User: The target is the STAS domain protein from Enterobacteriaceae.

Target sequence: MTPQLTWTREADTLVLAGELDQDVLAPLWDARVEAMNGVTRIDLSQISRVDTGGLALLAHLVNQAKKQGNAVSLSGVNDKVYALAQLYNLPEDVLPRM

Starting antibody Fv: VH: EVQLVESGGGLVQPGGSLRLSCAASGFLFEFAQMHWVRQAPGKGLEWVARIFTYFGNTRYADSVKGRFTISADTSKNTAYLQMNSLRAEDTAVYYCARSDGFDSDYGLFLGYWGQGTLVTVSS VL: DIQMTQSPSSLSASVGDRVTITCRASQDLYKFDRYLLAWYQQKPGKAPKLLIYWADSLQSGVPSRFSGSGSGTDFTLTISSLQPEDFATYYCQQSYDGPWTFGQGTKVEIK

This is the structural model for those sequences.
Amino acid sequence: MTPQLTWTREADTLVLAGELDQDVLAPLWDARVEAMNGVTRIDLSQISRVDTGGLALLAHLVNQAKKQGNAVSLSGVNDKVYALAQLYNLPEDVLPRM
Amino acid sequence: EVQLVESGGGLVQPGGSLRLSCAASGFLFEFAQMHWVRQAPGKGLEWVARIFTYFGNTRYADSVKGRFTISADTSKNTAYLQMNSLRAEDTAVYYCARSDGFDSDYGLFLGYWGQGTLVTVSS
Amino acid sequence: DIQMTQSPSSLSASVGDRVTITCRASQDLYKFDRYLLAWYQQKPGKAPKLLIYWADSLQSGVPSRFSGSGSGTDFTLTISSLQPEDFATYYCQQSYDGPWTFGQGTKVEIK
């Protein structure tokens, strides 16, 4: 079976499951407006891995919410993800505080 | 299917300039990391440059820093390599590649390659 | 910069032989619970093709006769039973830190 990315809505939380990598992002990218409607938290606790494409998608979703006046936070993110963003010299505001 | 097609190679005199293009399809280009890797005739592979398309941040080999600029145009799904102040030692086949990495930026590996475009720097 | 040294520079082998190629890094490549090294195959006039990533993970579509192993600074690509299509040049590449340097290559020729 090919790894997949799935998402579900629990109140104001978007719960992601599977893998966040560049080869499986397209379904969530295409559905991003509906998926993010009313979301204040993205939960990554069921994500088994994140690559740099997945990181960029997350940063995009958070930034789009900010531009619309919404605060979105991430949960279930380990320190490895933040350390990797620093190692690639990504802007400090790419990921929200937990 | 992922496809990468390079173009823009040719013959150029030392000190000249050339811009290479890499047309990409079959993936979300805006979220990819794109690389240029070159191979001089009869020689091994040399990594040249990388851009992380979404953030626009770049890295360069010391041998090209200050002379080459990697860029991307997401509206055209195309990466570029602007090569200035060319030298004879820049003569090579230039490959465009997309990297992948699981769990880490440090796990970058070049899973997809174009067919290459030849740049010849000669008087 | 991390220097990558391959051995041997070339070898001759027959179909069916077990072939091993080694790659040594100038520093330990361990980070984030894996060894950050890749192996590529290149045939004349063609682009390189990824075989192995993270030292021992087989890329999708690559025959299982290819395997990678090693730790620290020393890594090995093994072809368990050489096939006619495996005559090519092989490169290792460190994925630890930019610039992401390659080894000088190992040419595998028919005996």

Expert: All structures and binding outcomes here are computed predictions, not assay measurements.

User: Numbering each chain sequentially, with H: and L: for the antibody's heavy and light chains and no prefix for the target, what do H:Y54→L and H:D105→V do?

Expert: H:Y54 rests against A56 and H60, hydrogen bonding to the latter, while H:D105 only grazes L84. The mutant is expected to be a much weaker binder than the starting design. It cannot be placed reliably on the target, and neither mutation can be blamed alone.

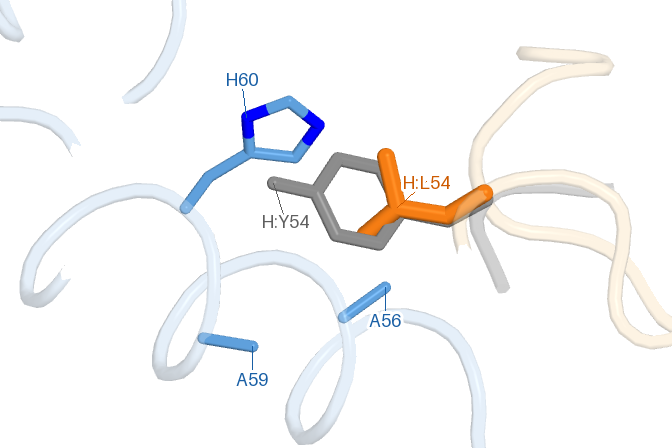
H:Y54→L beside A56, A59 and H60, with the old side chain gray, the new one orange and target residues blue. Throughout, dashed lines are the polar contacts of just the one model drawn; the text counts only contacts that most of the models share.

User: What about H:Q33→M with H:F55→L?

Expert: H:Q33 hydrogen bonds to T52 and touches Y88, and H:F55 lies against A56, A59, L90 and V94. The pair is predicted to destabilize the complex greatly. No dependable structure emerges, but a lost hydrogen bond or reduced hydrophobic coverage could contribute.

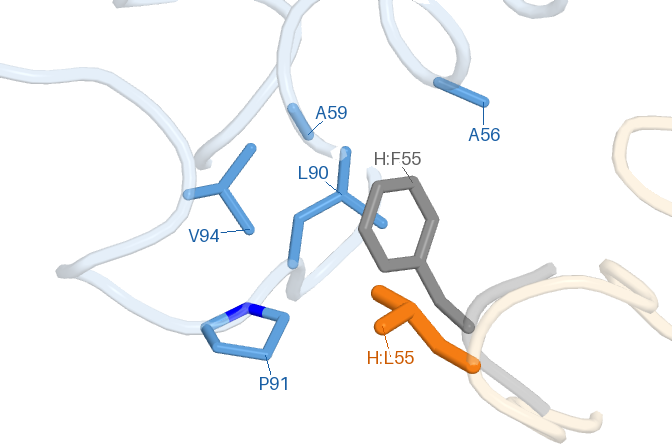
H:F55→L near A56, A59, L90 and V94, overlaid on the earlier pose.

User: And H:L28→I with H:Y54→I?

Expert: H:L28 contacts L25, A26 and W29, while H:Y54 meets A56 and H60. A far weaker binder is expected. Its placement is uncertain, though isoleucine branches close to the backbone and may fit either site poorly.

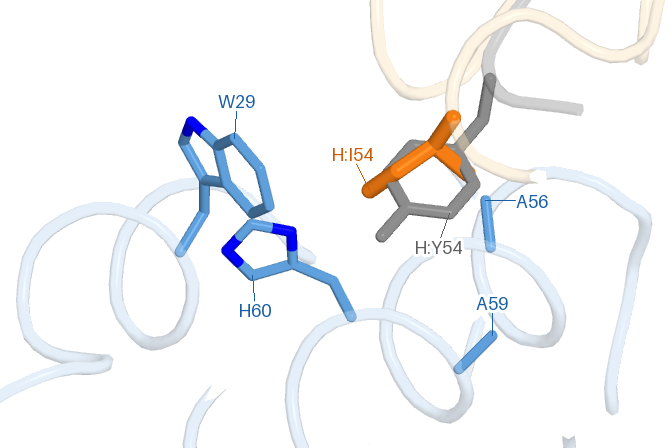
H:Y54→I with W29, A56, A59 and H60.

User: How does H:S99→L fare?

Expert: H:S99 hydrogen bonds to Q22 through its backbone. Predicted binding is essentially unchanged, so the starting design stays. Leucine keeps that bond and adds contact with T52, but H:Q33 loses its hydrogen bond to T52, perhaps cancelling the benefit.

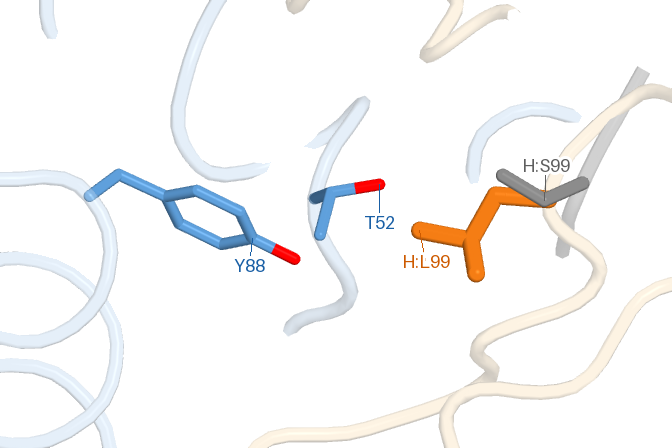
H:S99→L beside T52 and Y88.

User: What happens with H:D100→K?

Expert: H:D100 hydrogen bonds to Q22 and sits near D23, another negative charge. The mutant is expected to be a stronger binder and becomes the best design so far. Lysine only brushes Q22, D23 and D51, so relief of charge repulsion is the likely reason. H:S99 also gains a hydrogen bond to Q22, although the H:Q33 bond to T52 and the L:F32 contact with L87 disappear.

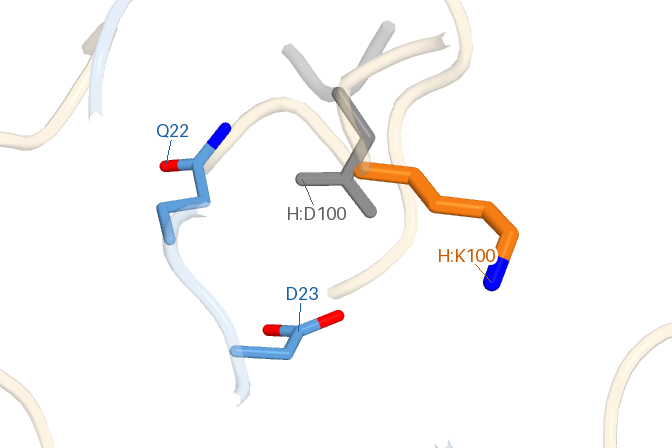
H:D100→K beside Q22 and D23.

User: With H:K100 in place, what does H:Y54→R do?

Expert: The tyrosine leans on A56 and H60. Replacing it is predicted to destabilize the complex severely. The binding geometry is unresolved, but a flexible, charged side chain probably substitutes poorly for a ring against this helix.

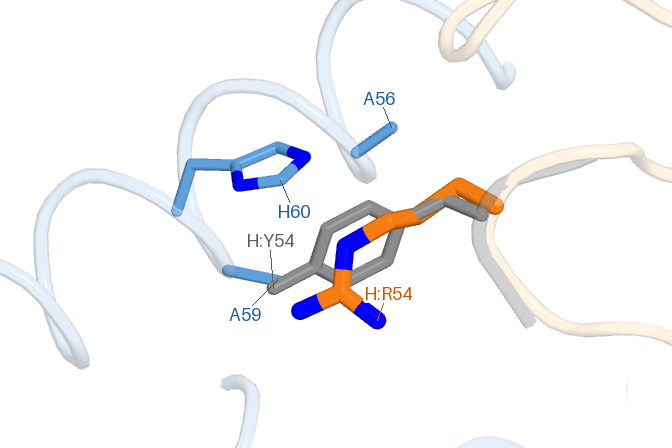
H:Y54→R near A56, A59 and H60.

User: What about H:Y54→K with H:R98→G?

Expert: H:Y54 covers A56 and H60, while H:R98 contacts and hydrogen bonds to Q22 and forms a salt bridge with D23. This mutant is expected to be a much weaker binder. It has no trustworthy pose, and removing either the ring or the salt bridge could be costly.

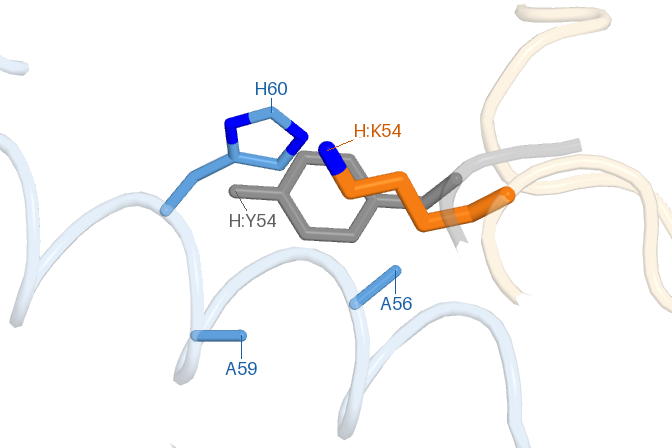
H:Y54→K near A56, A59 and H60.

User: And H:Y54→F with H:Y106→L?

Expert: H:Y54 touches A56 and H60, and H:Y106 touches L87. Strong destabilization of the complex is predicted, with no reliable view of the new contacts. Phenylalanine removes only a hydroxyl, but the accompanying mutation prevents concluding that this hydroxyl is essential.

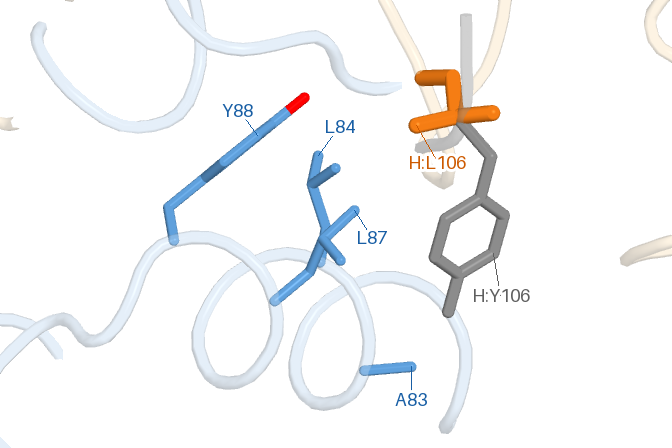
H:Y106→L with A83, L84, L87 and Y88.

User: How about H:G101→F with H:Y112→L?

Expert: H:G101 skims Q22 and D51, and H:Y112 hardly reaches D23. The expectation is a far weaker binder. The mutant's position is uncertain, and those faint original contacts do not explain the loss.

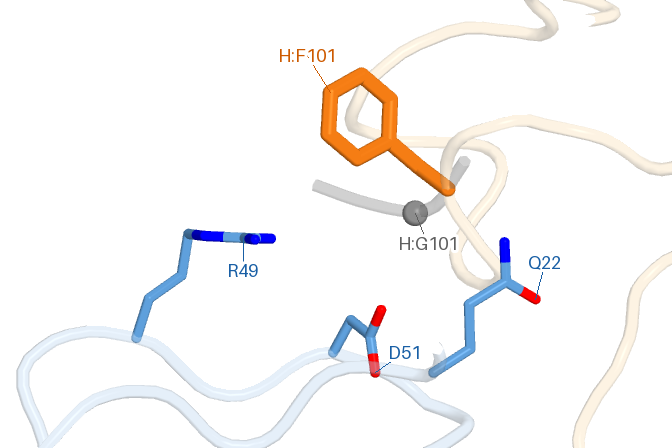
H:G101→F near Q22, R49 and D51.

User: What does H:R98→Y do?

Expert: The arginine engages Q22 and pairs with negatively charged D23. The mutation is predicted to destabilize the complex. Tyrosine retains the packing and hydrogen bond with Q22 but loses the salt bridge, a plausible cause even though H:K100 now pairs with D23. The H:L28 contact with W29 and an H:S99 hydrogen bond to Q22 also go.

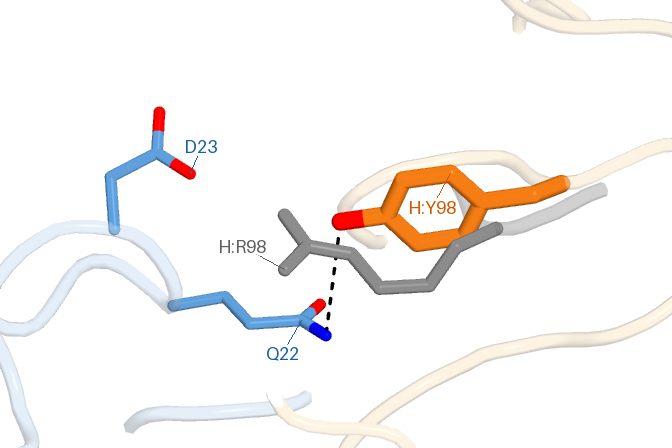
H:R98→Y beside Q22 and D23.

User: And H:Y54→E?

Expert: The ring sits on A56 and H60 in the best design so far. The mutant is expected to be a much weaker binder, with no clear docking geometry. Both arginine and glutamate fare badly as single mutations, suggesting that losing tyrosine matters more than the sign of the charge.

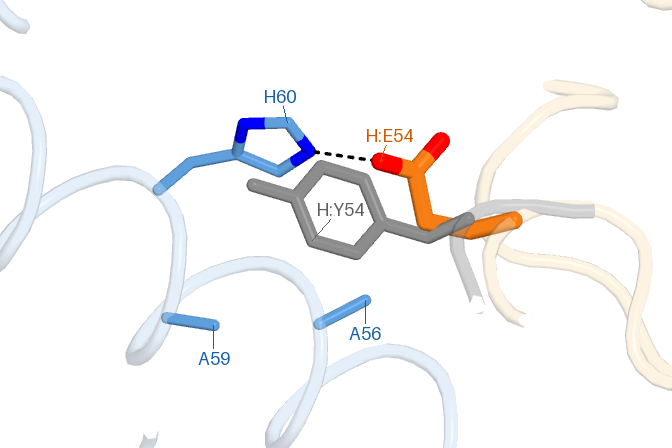
H:Y54→E near A56, A59 and H60.

User: What happens with H:F31→L?

Expert: H:F31 contacts L25, W29, G53, A56, L57 and H60. The mutation is predicted to stabilize the complex and is carried forward alongside H:K100. Leucine settles against just W29 and A56, and H:S99 loses a hydrogen bond to Q22. The contacts alone do not explain the gain, though the smaller side chain may fit between the helices with less crowding.

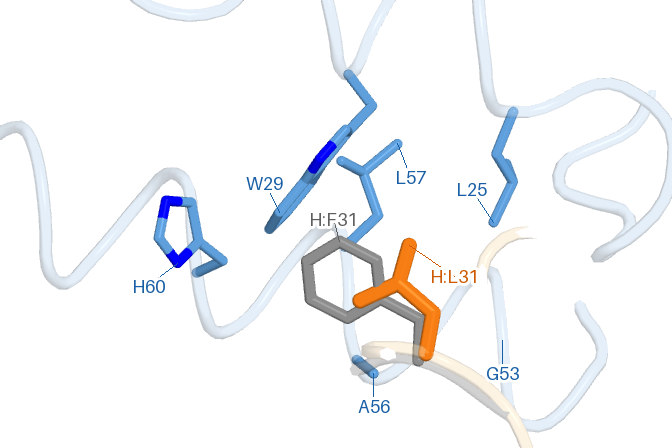
H:F31→L among L25, W29, G53, A56, L57 and H60.

User: What about H:G101→Q with H:D103→A?

Expert: H:G101 now has no persistent target contact, and H:D103 only grazes D51. This mutant is expected to be a much stronger binder and becomes the best design so far.

H:Q101 hydrogen bonds to T52 through its backbone, also bonds to Y88, and nestles against T52, L84 and Y88. H:A103 makes a backbone-to-backbone hydrogen bond with V50 and fits against V50, V81 and L84. Nearby, H:K100 gains a salt bridge with D21. Exchanging an acid for a small hydrophobic residue may let the loop sit closer while glutamine anchors it, but their contributions cannot be separated.

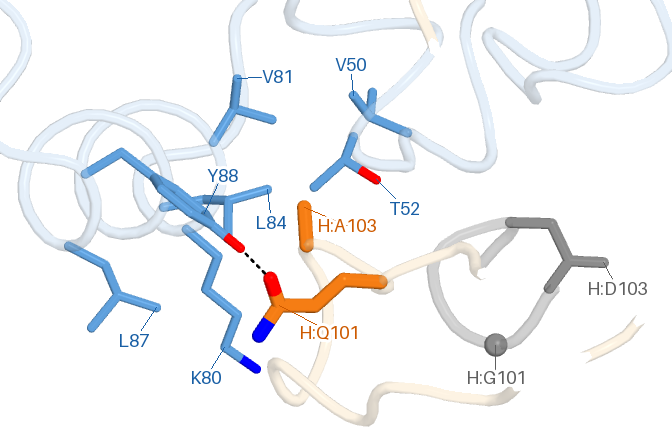
H:G101→Q and H:D103→A with V50, T52, V81, L84 and Y88, the old binder overlaid on the new pose.

User: From there, what do H:K100→D and H:Q101→I do?

Expert: H:K100 forms salt bridges with D21, D23 and D51, while H:Q101 engages T52, L84 and Y88. Together the mutations are predicted to destabilize the complex greatly. Aspartate puts a negative charge back beside D23, and isoleucine only brushes D51, T52 and Y88. H:R50 also loses its hydrogen bond to Y88. Repulsion and lost polar anchoring may both contribute.

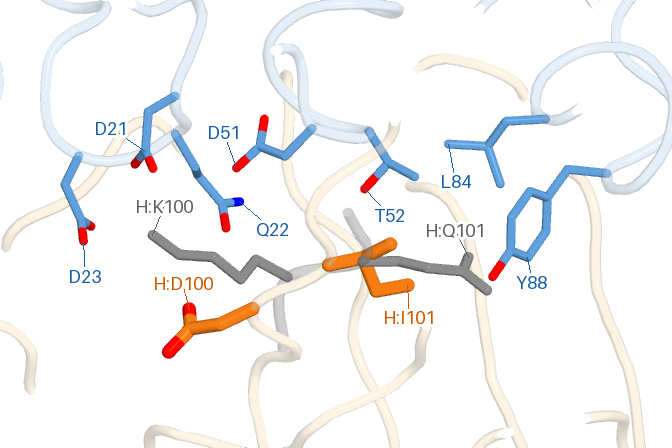
H:K100→D and H:Q101→I with D21, D23, D51, T52 and Y88.

User: How does L:F32→V fare?

Expert: L:F32 rests against K80. The complex is predicted to be about equally stable, so the mutation is not kept. Valine scarcely reaches K80 and H:S104 loses its backbone bond there, while H:F55 gains contact with L55. This light-chain ring seems to contribute little.

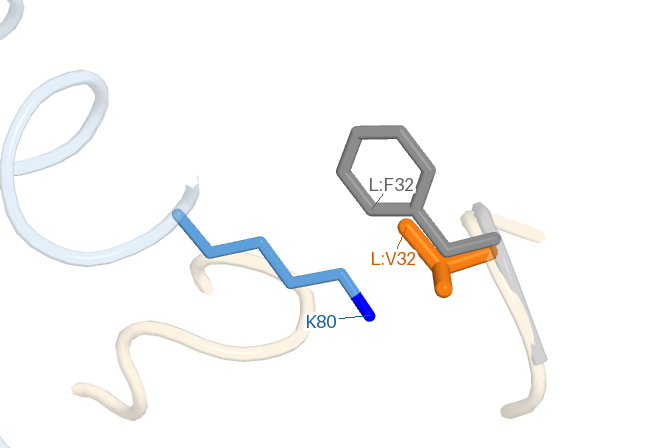
L:F32→V beside K80.

User: And H:A103→V?

Expert: The alanine touches V50, V81 and L84 and bonds to the V50 backbone. A far weaker binder is expected. Valine loses that bond and only skims V50, D51 and L84, while contacts elsewhere with Y88 and Q22 disappear. Its extra methyl groups probably keep the loop from seating in a tight space.

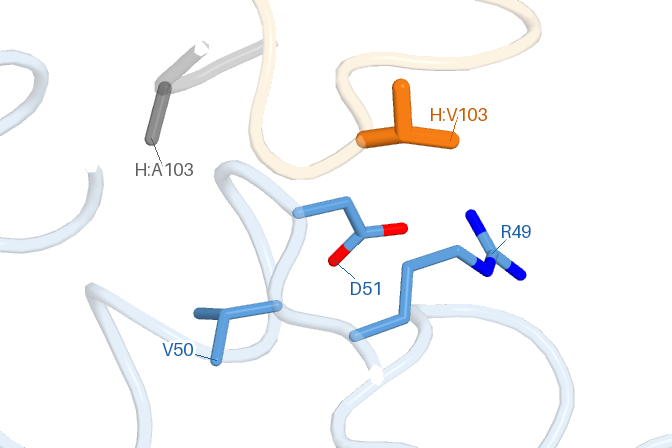
H:A103→V near R49, V50 and D51, the old binder overlaid on the new pose.

User: What does H:R50→D do?

Expert: H:R50 lies against Y88 and hydrogen bonds to it. The mutation is predicted to destabilize the complex severely. Aspartate makes no lasting target contact, and H:Q101 loses a backbone bond to T52. The short acid probably cannot reach Y88, and new contacts, including a salt bridge from L:D33 to K80, apparently do not compensate.

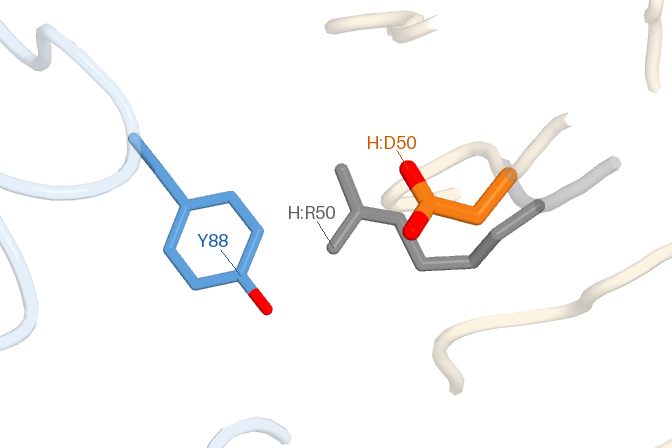
H:R50→D beside Y88.

User: Which design is best overall?

Expert: It carries H:F31→L, H:D100→K, H:G101→Q and H:D103→A. It is expected to be a much stronger binder than the starting design, and its interface is modelled with confidence.

Final sequence: VH: EVQLVESGGGLVQPGGSLRLSCAASGFLFELAQMHWVRQAPGKGLEWVARIFTYFGNTRYADSVKGRFTISADTSKNTAYLQMNSLRAEDTAVYYCARSKQFASDYGLFLGYWGQGTLVTVSS VL: DIQMTQSPSSLSASVGDRVTITCRASQDLYKFDRYLLAWYQQKPGKAPKLLIYWADSLQSGVPSRFSGSGSGTDFTLTISSLQPEDFATYYCQQSYDGPWTFGQGTKVEIK

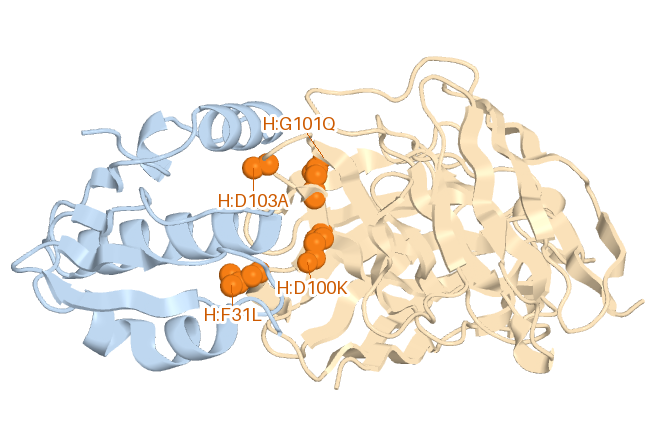
The final complex, with the target pale blue, the binder pale orange and side chains that differ from the start as orange spheres.

User: What does this target want from a binder?

Expert: The predictions favor an interface carried by the heavy chain. Positive side chains at H:98 and H:100 suit the acidic patch of D21, D23 and D51. Glutamine at H:101 together with a small alanine at H:103 supports backbone bonding to T52 and V50, while the long arginine at H:50 holds Y88. Along the helices, leucine is preferred to phenylalanine at H:31, near W29, and tyrosine is favored at H:54, against A56 and H60. The hydrophobic contacts of H:L28, H:F55 and H:Y106 seem worth keeping, though none is tested alone.

The predictions argue against acids at H:50 or H:100, either charge at H:54, losing the H:R98 salt bridge, and even valine's modest extra bulk at H:103.